# Mutating an antibody against a Stappiaceae DUF930 protein

The binder, an antibody Fv, covers a face of β-strands and an adjoining helix on a DUF930 domain-containing protein from Stappiaceae. This surface mixes hydrophobic patches with charged side chains. All structures and outcomes here are computed, so experiments might show something different.

Target sequence: MRSNVDGVGHSRLQFCALEAMEQVGTYTQELRPDRLVPYALKTTVQNGLELYAPAGAVRSQGNWYELAYRCLLNEAGDRVMDFQFVLGPPVPENLWDDHGLAAVH

Starting antibody: VH: QVQLQQSGDDLVKPGASVKLSCKASGYTFIHLKMDWIKQRPGQGLEWIGRINNRYNSPYYNEIFKGKATLTVDISSSTAYIQLSSLSSEDSAVYFCARNDNTIFFFVYWGQGTSVTVSS VL: DIQMTQSPASLSASVGETVTITCRTSGDYYDFLAWYQQKQGKSPQLLVYNIRYLADGVPSRFSGSGSVTQYTLKISSLQPEDFGNYYCQHDQIGSTTFGGGTKVEIK

Predicted starting complex, target first:
């Protein structure tokens, strides 16, 4: 999955996505996240310094999992100041193509 | 399994400060996060704020800024709330709570600490 | 003004009855809403998360529904252990908010 975000929100989405993948990897110890689509099932919401991904997806070892997260950034938008996530079940494979969820590296 | 054990109830004088604790067990991560919730007698639940020492940036409900101060001591796995300039409005039960990172919402709750501000 | 309104504030019901509690939000920023049960003198316990999913160990007689600005907790066939207080919680951008509560009492 390539990063495809607008210019203003681009770096914010990337910092939050990297934190999300690190948090999922740390929390589960089984998963090794290698891709994240913040807007996989619903669009992201940005209000001030908070970025909310209500229905994203994270890939680990060829499978996609539902992921919701909230990411609070500093004023410069280049550091995560708070983070919370909810890891969900596997995304059904028949939904992958419609949501841009690539199966391979 | 995470368990949250809160400090004992306090009777305090108006104008004083109090510091309440919430010790987490079953938690081995290098970071401790905790939310605090206030409940006055016969009243509902009111969110005070959140701290997560990974980011060292406590976040408060606006009405508790200046009243509550949240801190963490990771070496003892203990979260703290300090309440300043106590008045009768501060008499309440204070809960610590947290999620388990599979649900945004509070799965684990401490037993609550009752603070009574005597007149 | 962005608030949550929970209704009714109290209700009385008999064992075996079905009751409904409603939570209305003033805005539609998030889909994330939860319900908690609190017994007298105890900590709240999570019942329903993300509008409709039951927390672990919660009996199937509890159900949640709703969308946009109106959400409902339904308790079918009330049991003695279901009497107590119920709170909704809405997760909004930058904050979390509880409803005012509903006391469910034995008739």
């Amino acid at each position: 999955m390539r990063s495809n975000v607008d210019g203003v929100g681009h770096s914010r989405l990337q910092f939050c996505a990297l934190e999300a993948m690190e948090q999922v990897g740390t929390y589960t110890q089984e998963l090794r996240p290698d891709r994240l689509v913040p807007y996989a099932l619903k669009t992201t919401v940005q209000n001030g310094l908070e970025l909310y991904a209500p229905a994203g997806a994270v890939r680990s070892q060829g499978n996609w999992y539902e992921l919701a997260y909230r990411c609070l950034l500093n004023e410069a938008g280049d550091r995560v100041m708070d983070f919370q996530f909810v890891l969900g079940p596997p995304v059904p494979e028949n939904l992958w193509d419609d949501h841009g969820l690539a199966a391979v590296h | 399994q995470v368990q949250l054990q809160q400090s004992g109830d306090d009777l305090v004088k108006p104008g004083a400060s109090v510091k309440l604790s919430c010790k987490a067990s079953g938690y081995t991560f290098i970071h401790l996060k905790m939310d605090w919730i206030k409940q006055r007698p016969g009243q509902g639940l009111e969110w005070i704020g959140r701290i997560n020492n990974r980011y060292n940036s406590p976040y408060y409900n606006e009405i508790f800024k200046g009243k509550a101060t949240l801190t963490v001591d990771i070496s003892s796995s203990t979260a703290y709330i300090q309440l300043s300039s106590l008045s009768s409005e501060d008499s309440a039960v204070y809960f610590c709570a947290r999620n388990d990172n599979t649900i945004f919402f509070f799965v684990y709750w401490g037993q609550g600490t009752s603070v009574t501000v005597s007149s | 003004d962005i608030q949550m309104t929970q209704s009714p504030a109290s209700l009385s019901a008999s064992v075996g009855e079905t009751v409904t509690i409603t939570c209305r939000t003033s805005g539609d920023y998030y889909d994330f809403l939860a319900w908690y049960q609190q017994k007298q003198g105890k900590s709240p316990q999570l019942l329903v998360y993300n509008i409709r999913y039951l927390a672990d160990g919660v009996p199937s007689r509890f159900s949640g529904s709703g969308s946009v600005t109106q959400y409902t907790l339904k308790i079918s066939s009330l049991q003695p252990e279901d009497f107590g207080n119920y709170y909704c919680q809405h997760d909004q951008i930058g904050s979390t908010t509880f409803g005012g509560g509903t006391k469910v009492e034995i008739k």

H: and L: mark the antibody's heavy and light chains, and unprefixed residues belong to the target. Numbering is sequential along each chain. Each mutant is made from the parent, the best design so far, and compared with it.

## L:D91E

L:D91 in CDR-L3 forms a salt bridge with R70. What does a longer acid do here?

Prediction: The mutant is predicted to bind far worse, with no reliable pose. The charge is unchanged, so the bridge probably depends on aspartate's shorter reach.

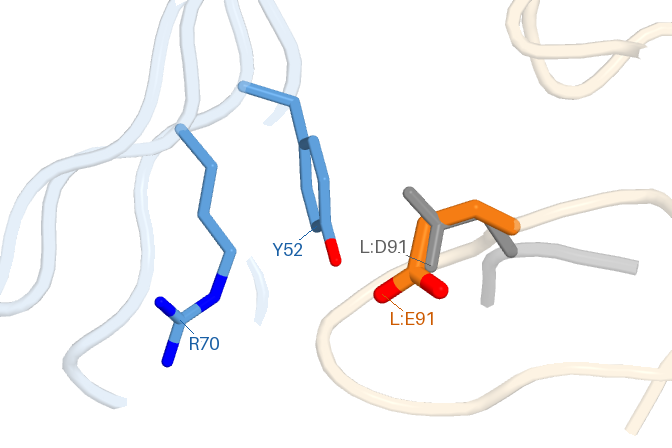
L:D91E near Y52 and R70, with the old side chain gray, the new one orange and target residues blue. The close-ups each come from a single predicted structure, whose polar contacts are dashed; the text follows the consensus of the predictions, so the two can differ.

## H:Y55N and L:D91S

H:Y55 in CDR-H2 hydrogen-bonds to E19 and Q23 and lies against E19 and V80 through F83. L:D91 pairs with R70. How do small polar replacements fare?

Prediction: Predicted affinity decreases sharply, and the pose is uncertain. Losing either the ring or the charge could be responsible.

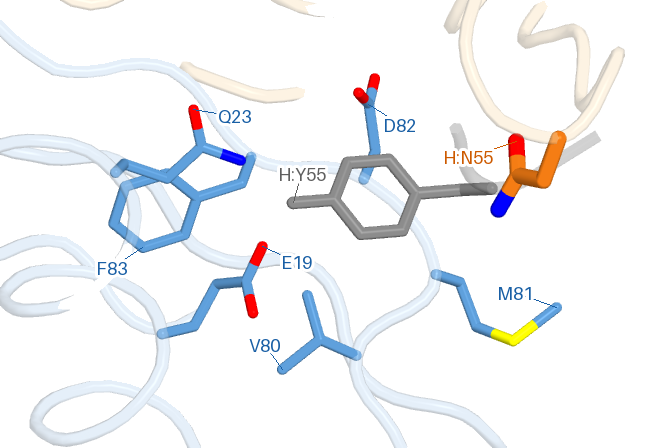
H:Y55N, laid onto the parent's pose, with E19, Q23 and V80 through F83.

## H:Y55N and L:I93L

L:I93 in CDR-L3 rests against N47 and E50. What if it becomes leucine while H:Y55 gives up its ring?

Prediction: This pair is predicted to bind much more weakly and has no dependable pose. Asparagine is probably too small to span the tyrosine's site.

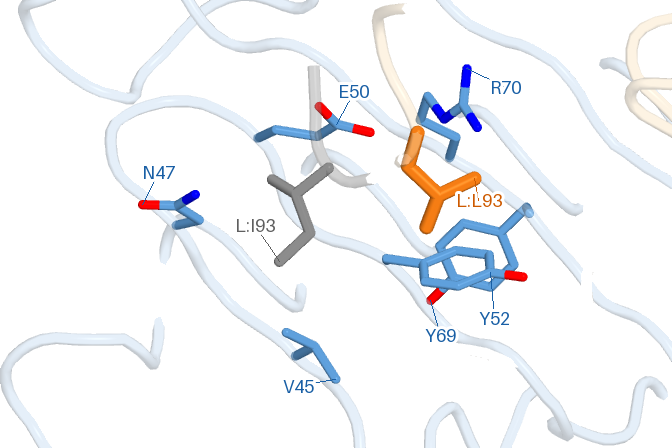
L:I93L, laid onto the parent's pose, near N47, E50 and R70.

## H:R54Y, H:Y55I, H:Y59M and H:F104Y

In CDR-H2, H:R54 forms a salt bridge with E19, H:Y55 meets the helix and a strand, and H:Y59 grazes L72. H:F104 in CDR-H3 covers A68 and Q84 through V86. What follows from changing them together?

Prediction: Predicted affinity decreases. Without a trustworthy pose, the cost cannot be traced to one mutation.

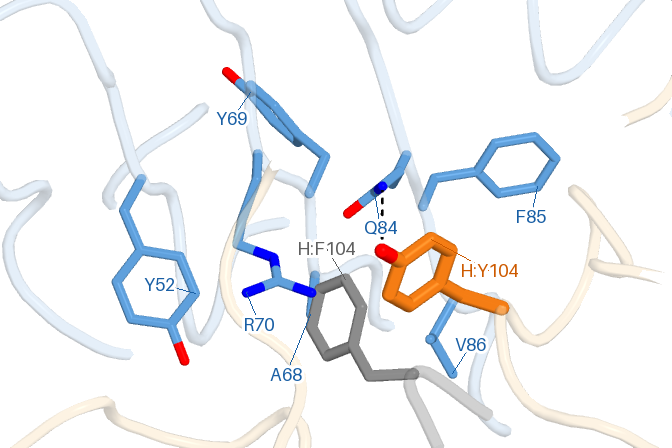
H:F104Y with A68, R70 and Q84 through V86.

## L:I93L

L:I93 touches N47 and E50. What does moving its branch point do on its own?

Prediction: The mutant is predicted to bind better and becomes the parent. Leucine makes a backbone hydrogen bond to E50 and nestles against E50, R70, C71, L72 and D82. Its shape seems to fit better across the strands. This also points to H:Y55N as the cause of the loss when the two are paired.

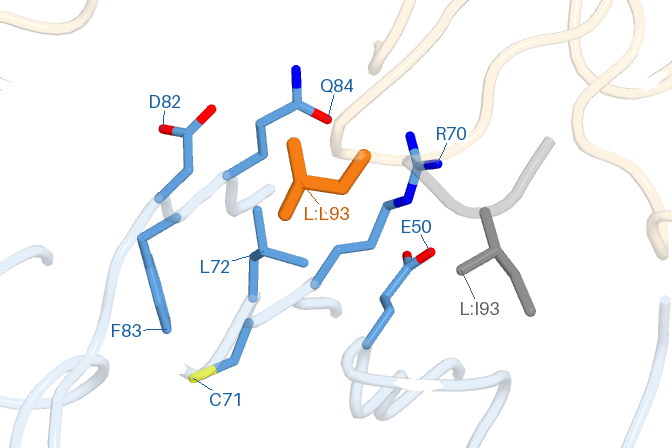
L:I93L with E50, R70 through L72 and D82, the earlier binder laid onto the mutant's pose.

## H:R50A, H:N101G, H:F104R and L:D91P

H:R50 in CDR-H2 skims D82 and Q84. H:N101 in CDR-H3 touches Y27 and F85 and pairs backbones with L87. H:F104 and L:D91 both meet R70. What happens when all are replaced?

Prediction: The mutant is predicted to bind far worse, and its placement is unreliable. Removing R70's acidic partner while bringing another arginine close is a plausible cause.

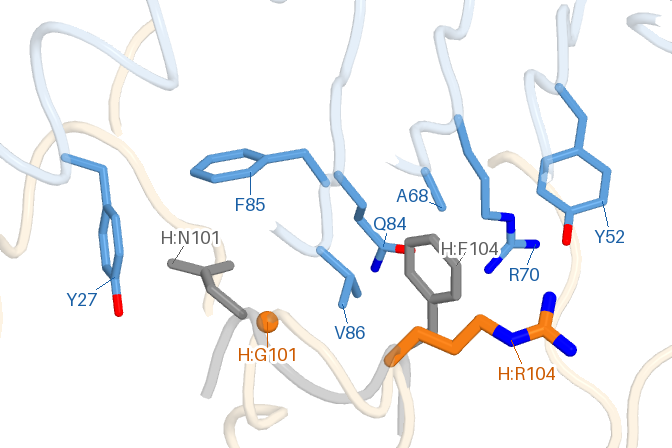
H:F104R and H:N101G, laid onto the parent's pose, near Y27, R70 and F85.

## H:Y55E, L:Y30R, L:F32Y and L:G94D

In CDR-L1, L:Y30 touches V45 and L:F32 lies against Y52 and R70. L:G94 in CDR-L3 brushes L72, while H:Y55 bonds to E19 and Q23. How does a more charged surface fare?

Prediction: Predicted affinity decreases greatly, with no settled pose. Among other possibilities, H:E55 may be repelled by E19 and D82.

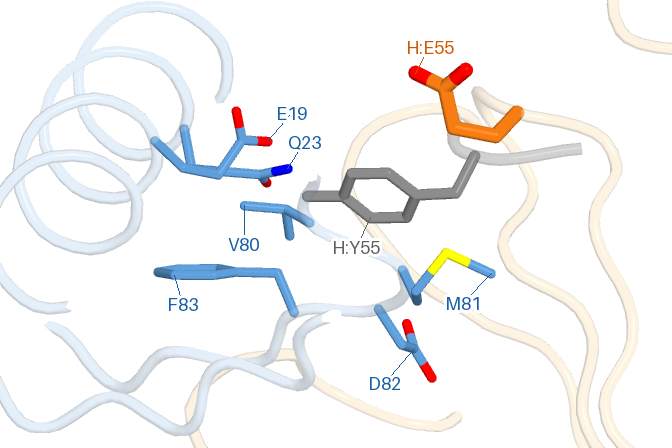
H:Y55E, laid onto the parent's pose, with E19, Q23 and V80 through F83.

## H:F29I and H:S57F

H:F29 in CDR-H1 has no stable target contact, and H:S57 in CDR-H2 just reaches M81. What do these hydrophobic replacements do?

Prediction: Predicted affinity is about the same, so the parent stays. H:I29 remains out of contact, H:F57 lies on M81, and H:R50 gains a salt bridge with D82. The added contacts bring no evident benefit.

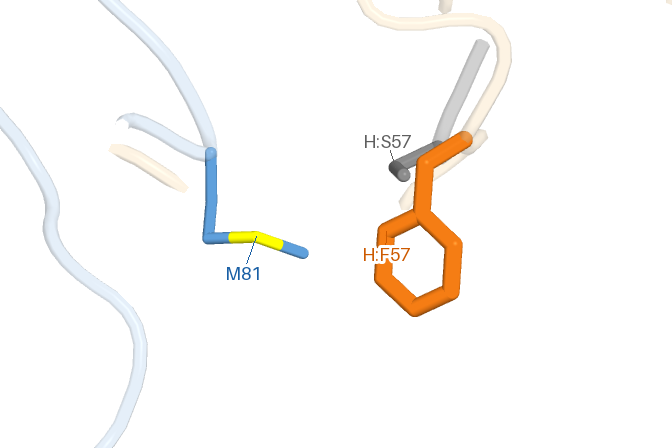
H:S57F beside M81.

## L:Y30E

L:Y30 leans on V45. What if an acid takes its place?

Prediction: The mutant is predicted to bind about as well and is not carried forward. L:E30 makes no lasting contact, while L:Y29 picks up N47 and H:F104 reaches Y69. The ring appears dispensable.

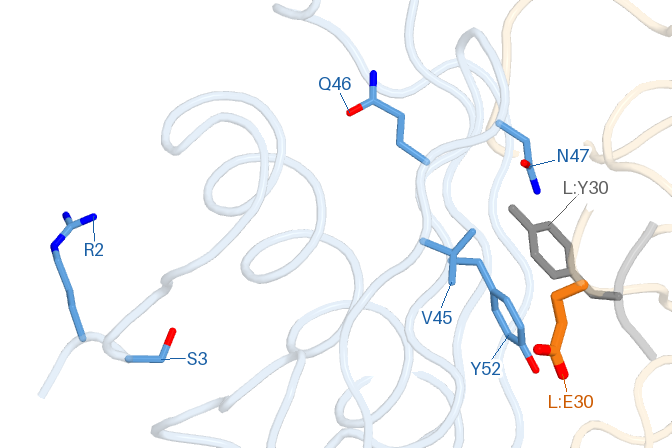
L:Y30E near V45, N47 and Y52.

## H:F104Y, L:Y30Q, L:F32Y and L:L93K

H:F104, L:F32 and L:L93 all press against R70, and L:Y30 touches V45. What is the effect of making them more polar?

Prediction: The mutant is predicted to bind much more weakly, with no credible pose. Lysine beside R70 may be unfavorable, though the added hydroxyls could also contribute.

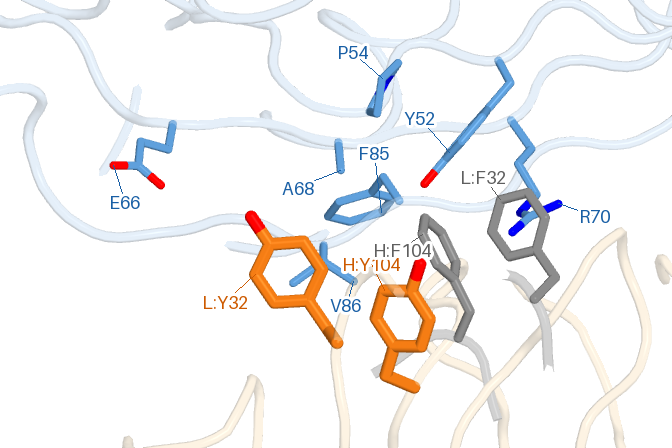
H:F104Y and L:F32Y near Y52, A68, R70 and F85.

## H:R50H, H:N52K, H:N101D and L:L93Q

H:N52 in CDR-H2 hydrogen-bonds to D82, which H:R50 grazes. H:N101 contacts Y27, F85 and L87, and L:L93 lies across the strands near L72. How does this combination fare?

Prediction: A large decrease in affinity is predicted, and the pose is unresolved. Lost leucine packing or a disrupted bond to D82 could explain it.

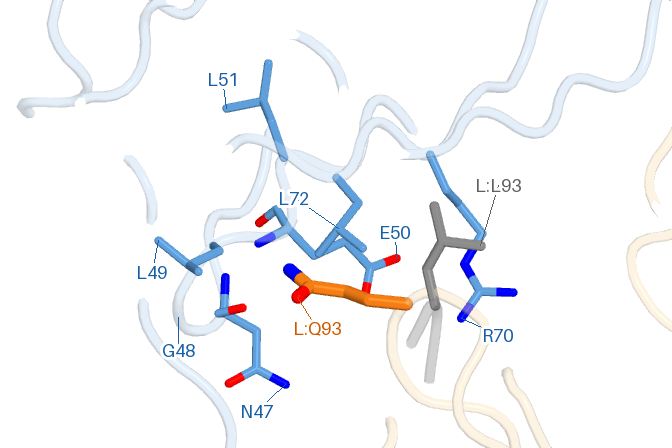
L:L93Q, laid onto the parent's pose, near E50, R70 and L72.

## H:H31F and L:Y30F

H:H31 in CDR-H1 lightly touches T26, and L:Y30 meets V45. What does phenylalanine do at both sites?

Prediction: Predicted affinity hardly changes, and the parent is kept. H:F31 rests on T26, and L:F30 spreads over V45, N47, E50 and Y52. Extra packing at these edges seems to matter little.

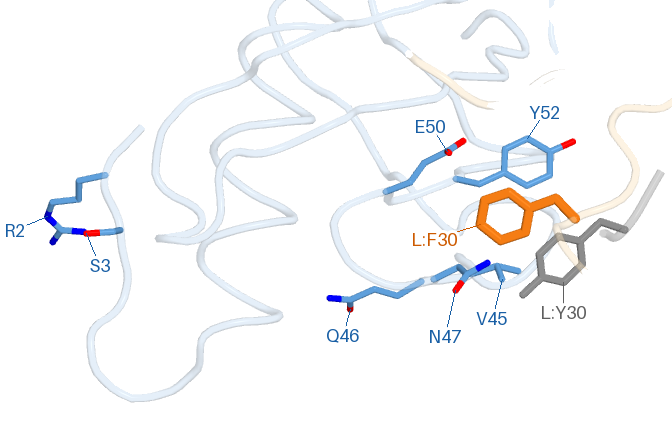
L:Y30F with V45, N47, E50 and Y52.

## L:F32Y

L:F32 lies against Y52 and R70. What difference does a hydroxyl make?

Prediction: The mutant is predicted to bind worse. Tyrosine keeps R70 but loses Y52. H:K33 gains a salt bridge with D82, while heavy-chain packing on T26, Y27 and A68 disappears. The larger side chain may push the antibody into a poorer fit.

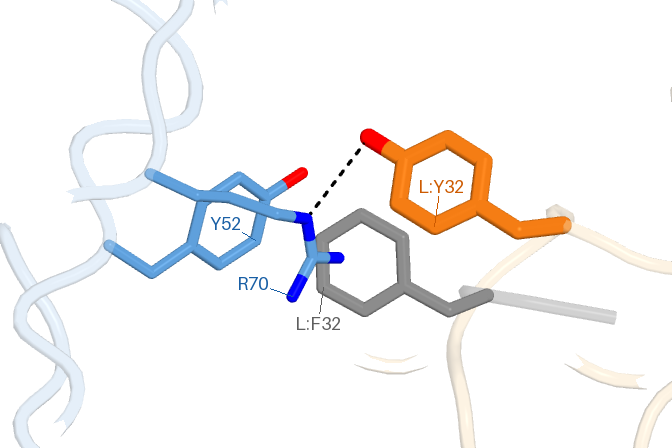
L:F32Y with Y52 and R70.

## H:I30M, H:Y55H, H:I103A and H:F104K

H:I30 in CDR-H1 touches T26, and H:I103 in CDR-H3 skims V86. H:Y55 and H:F104 lie against the strand running from M81 to V86. What follows from replacing this group?

Prediction: It is predicted to bind far worse, with no convincing pose. Histidine may not fill the tyrosine's site, and lysine would bring positive charge near R70.

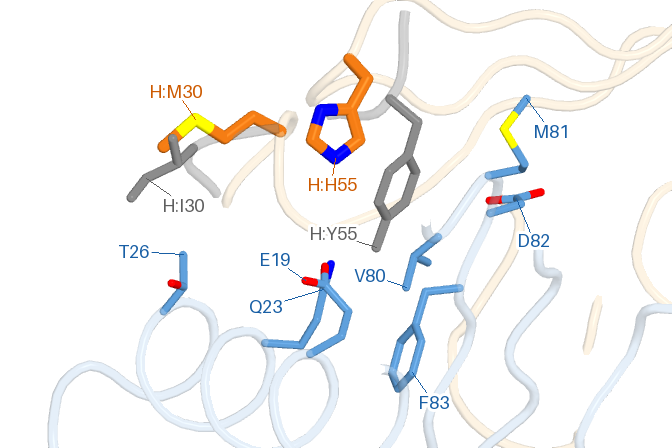
H:Y55H and H:I30M, laid onto the parent's pose, near E19, Q23, T26 and F83.

## L:F32Q and L:Q92S

L:F32 contacts Y52 and R70, while L:Q92 in CDR-L3 brushes N47, E50 and R70. How do smaller side chains fare?

Prediction: Predicted affinity increases, making this the new parent. L:Q32 stays against Y52 and hydrogen-bonds to R70, while L:S92 makes only light contact. H:F104 gains Y52, though H:Y55 loses some packing. Flexible glutamine may reach R70 without tyrosine's bulk, but neither mutation is tested alone.

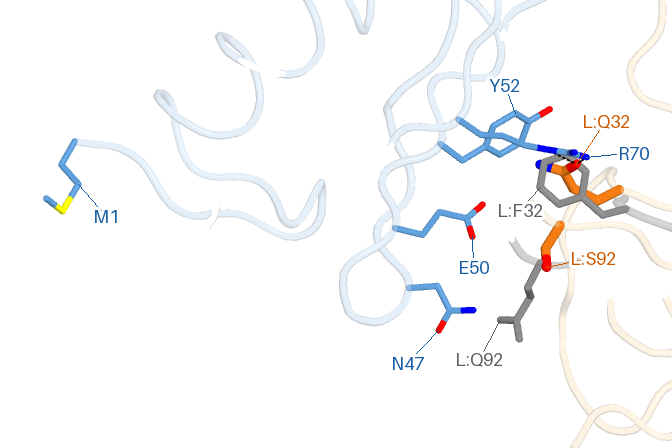
L:F32Q and L:Q92S near N47, E50, Y52 and R70.

## H:N99G

H:N99 in CDR-H3 hydrogen-bonds to Q84. What happens without its side chain?

Prediction: The mutant is predicted to bind about equally, leaving the parent in place. Glycine loses the contact, and H:N52 loses its bond to D82. A new backbone hydrogen bond from H:F104 to Q84 may compensate.

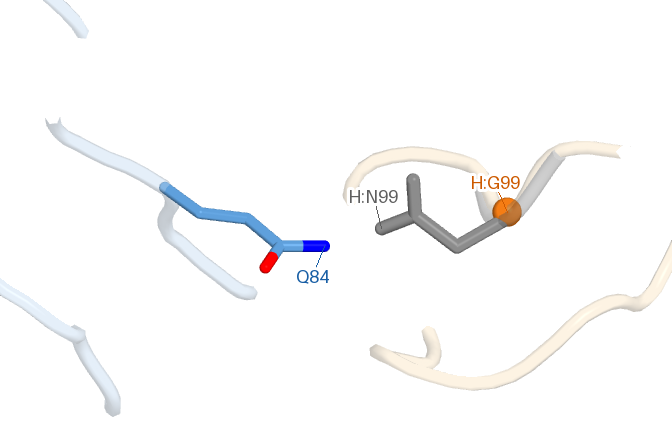
H:N99G beside Q84.

## H:K33F

H:K33 in CDR-H1 grazes Q84. What if a ring replaces its charge?

Prediction: Predicted affinity holds roughly steady, and the parent remains. H:F33 finds no stable contact, L:L93 reaches Q84, and H:N52 lets go of D82. The lysine probably contributes little.

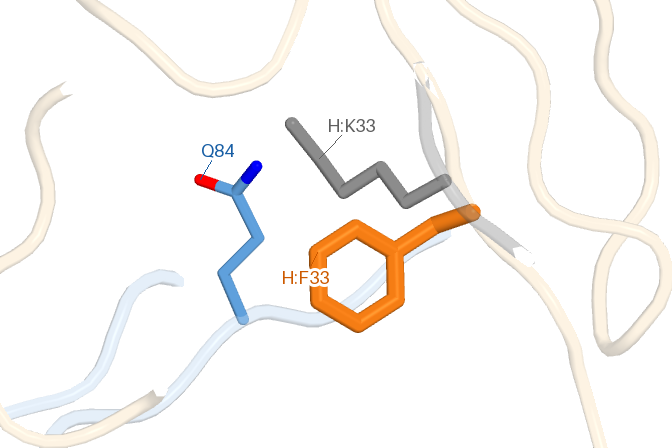
H:K33F near Q84.

## H:K33F, H:N101E, H:I103T and L:G94T

H:K33, H:I103 and L:G94 lightly touch Q84, V86 and E50, respectively. H:N101 lies on Y27 and F85 and bonds to the backbones of F85 and L87. What do these mutations do together?

Prediction: The mutant is predicted to bind more tightly and becomes the parent. H:F33 rests on Q84, L:T94 meets L72, and H:T103 still skims V86. H:E101 keeps only the backbone pairing with L87, while H:H31 settles against T26 and Y27. The added packing may outweigh the loss of H:R54's salt bridge and H:R50's approach to the like-charged R70. H:K33F alone is neutral, so the gain seems to need at least one of the others.

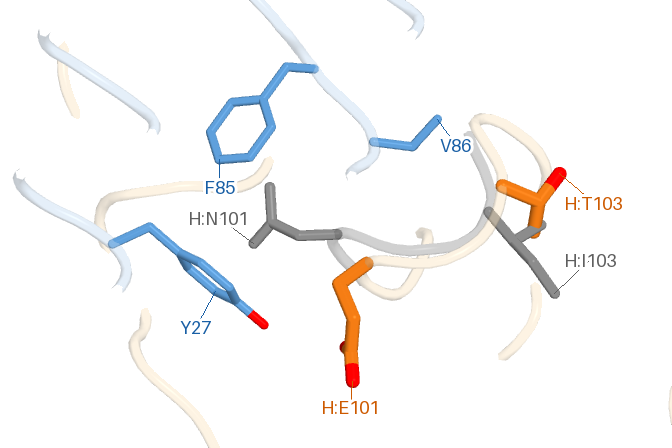
H:N101E and H:I103T with Y27, F85 and V86.

## The resulting antibody

The best design carries H:K33F, H:N101E, H:I103T, L:F32Q, L:Q92S, L:I93L and L:G94T. It is predicted to bind far better than the starting antibody, and its interface is modelled with confidence.

Final antibody: VH: QVQLQQSGDDLVKPGASVKLSCKASGYTFIHLFMDWIKQRPGQGLEWIGRINNRYNSPYYNEIFKGKATLTVDISSSTAYIQLSSLSSEDSAVYFCARNDETTFFFVYWGQGTSVTVSS VL: DIQMTQSPASLSASVGETVTITCRTSGDYYDQLAWYQQKQGKSPQLLVYNIRYLADGVPSRFSGSGSVTQYTLKISSLQPEDFGNYYCQHDSLTSTTFGGGTKVEIK

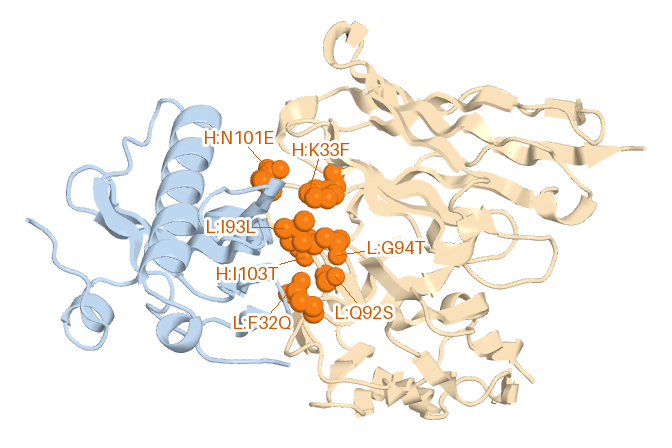
The whole final complex, with the target pale blue, the binder pale orange and side chains that differ from the start as orange spheres.

## What this target wants

The predictions favor close complementarity around R70: a short aspartate at L:91 for the salt bridge, leucine at L:93 across the strands, and glutamine at L:32, tested alongside serine at L:92, to meet Y52 and R70.

On the heavy chain, they favor tyrosine at H:55, linking E19 and Q23 to the strand at M81 through F83. Phenylalanine at H:104 is worth keeping over A68 and Q84 through V86, although its replacements appear only in combinations. H:101 pairs with L87 through its backbone, with either asparagine or glutamate. L:30, H:31, H:33, H:57 and H:99 appear more tolerant.

The predictions argue against lengthening the acid at L:91, placing tyrosine at L:32 or removing the tyrosine at H:55. Less certainly, they also disfavor positive side chains at H:104 or L:93, next to R70.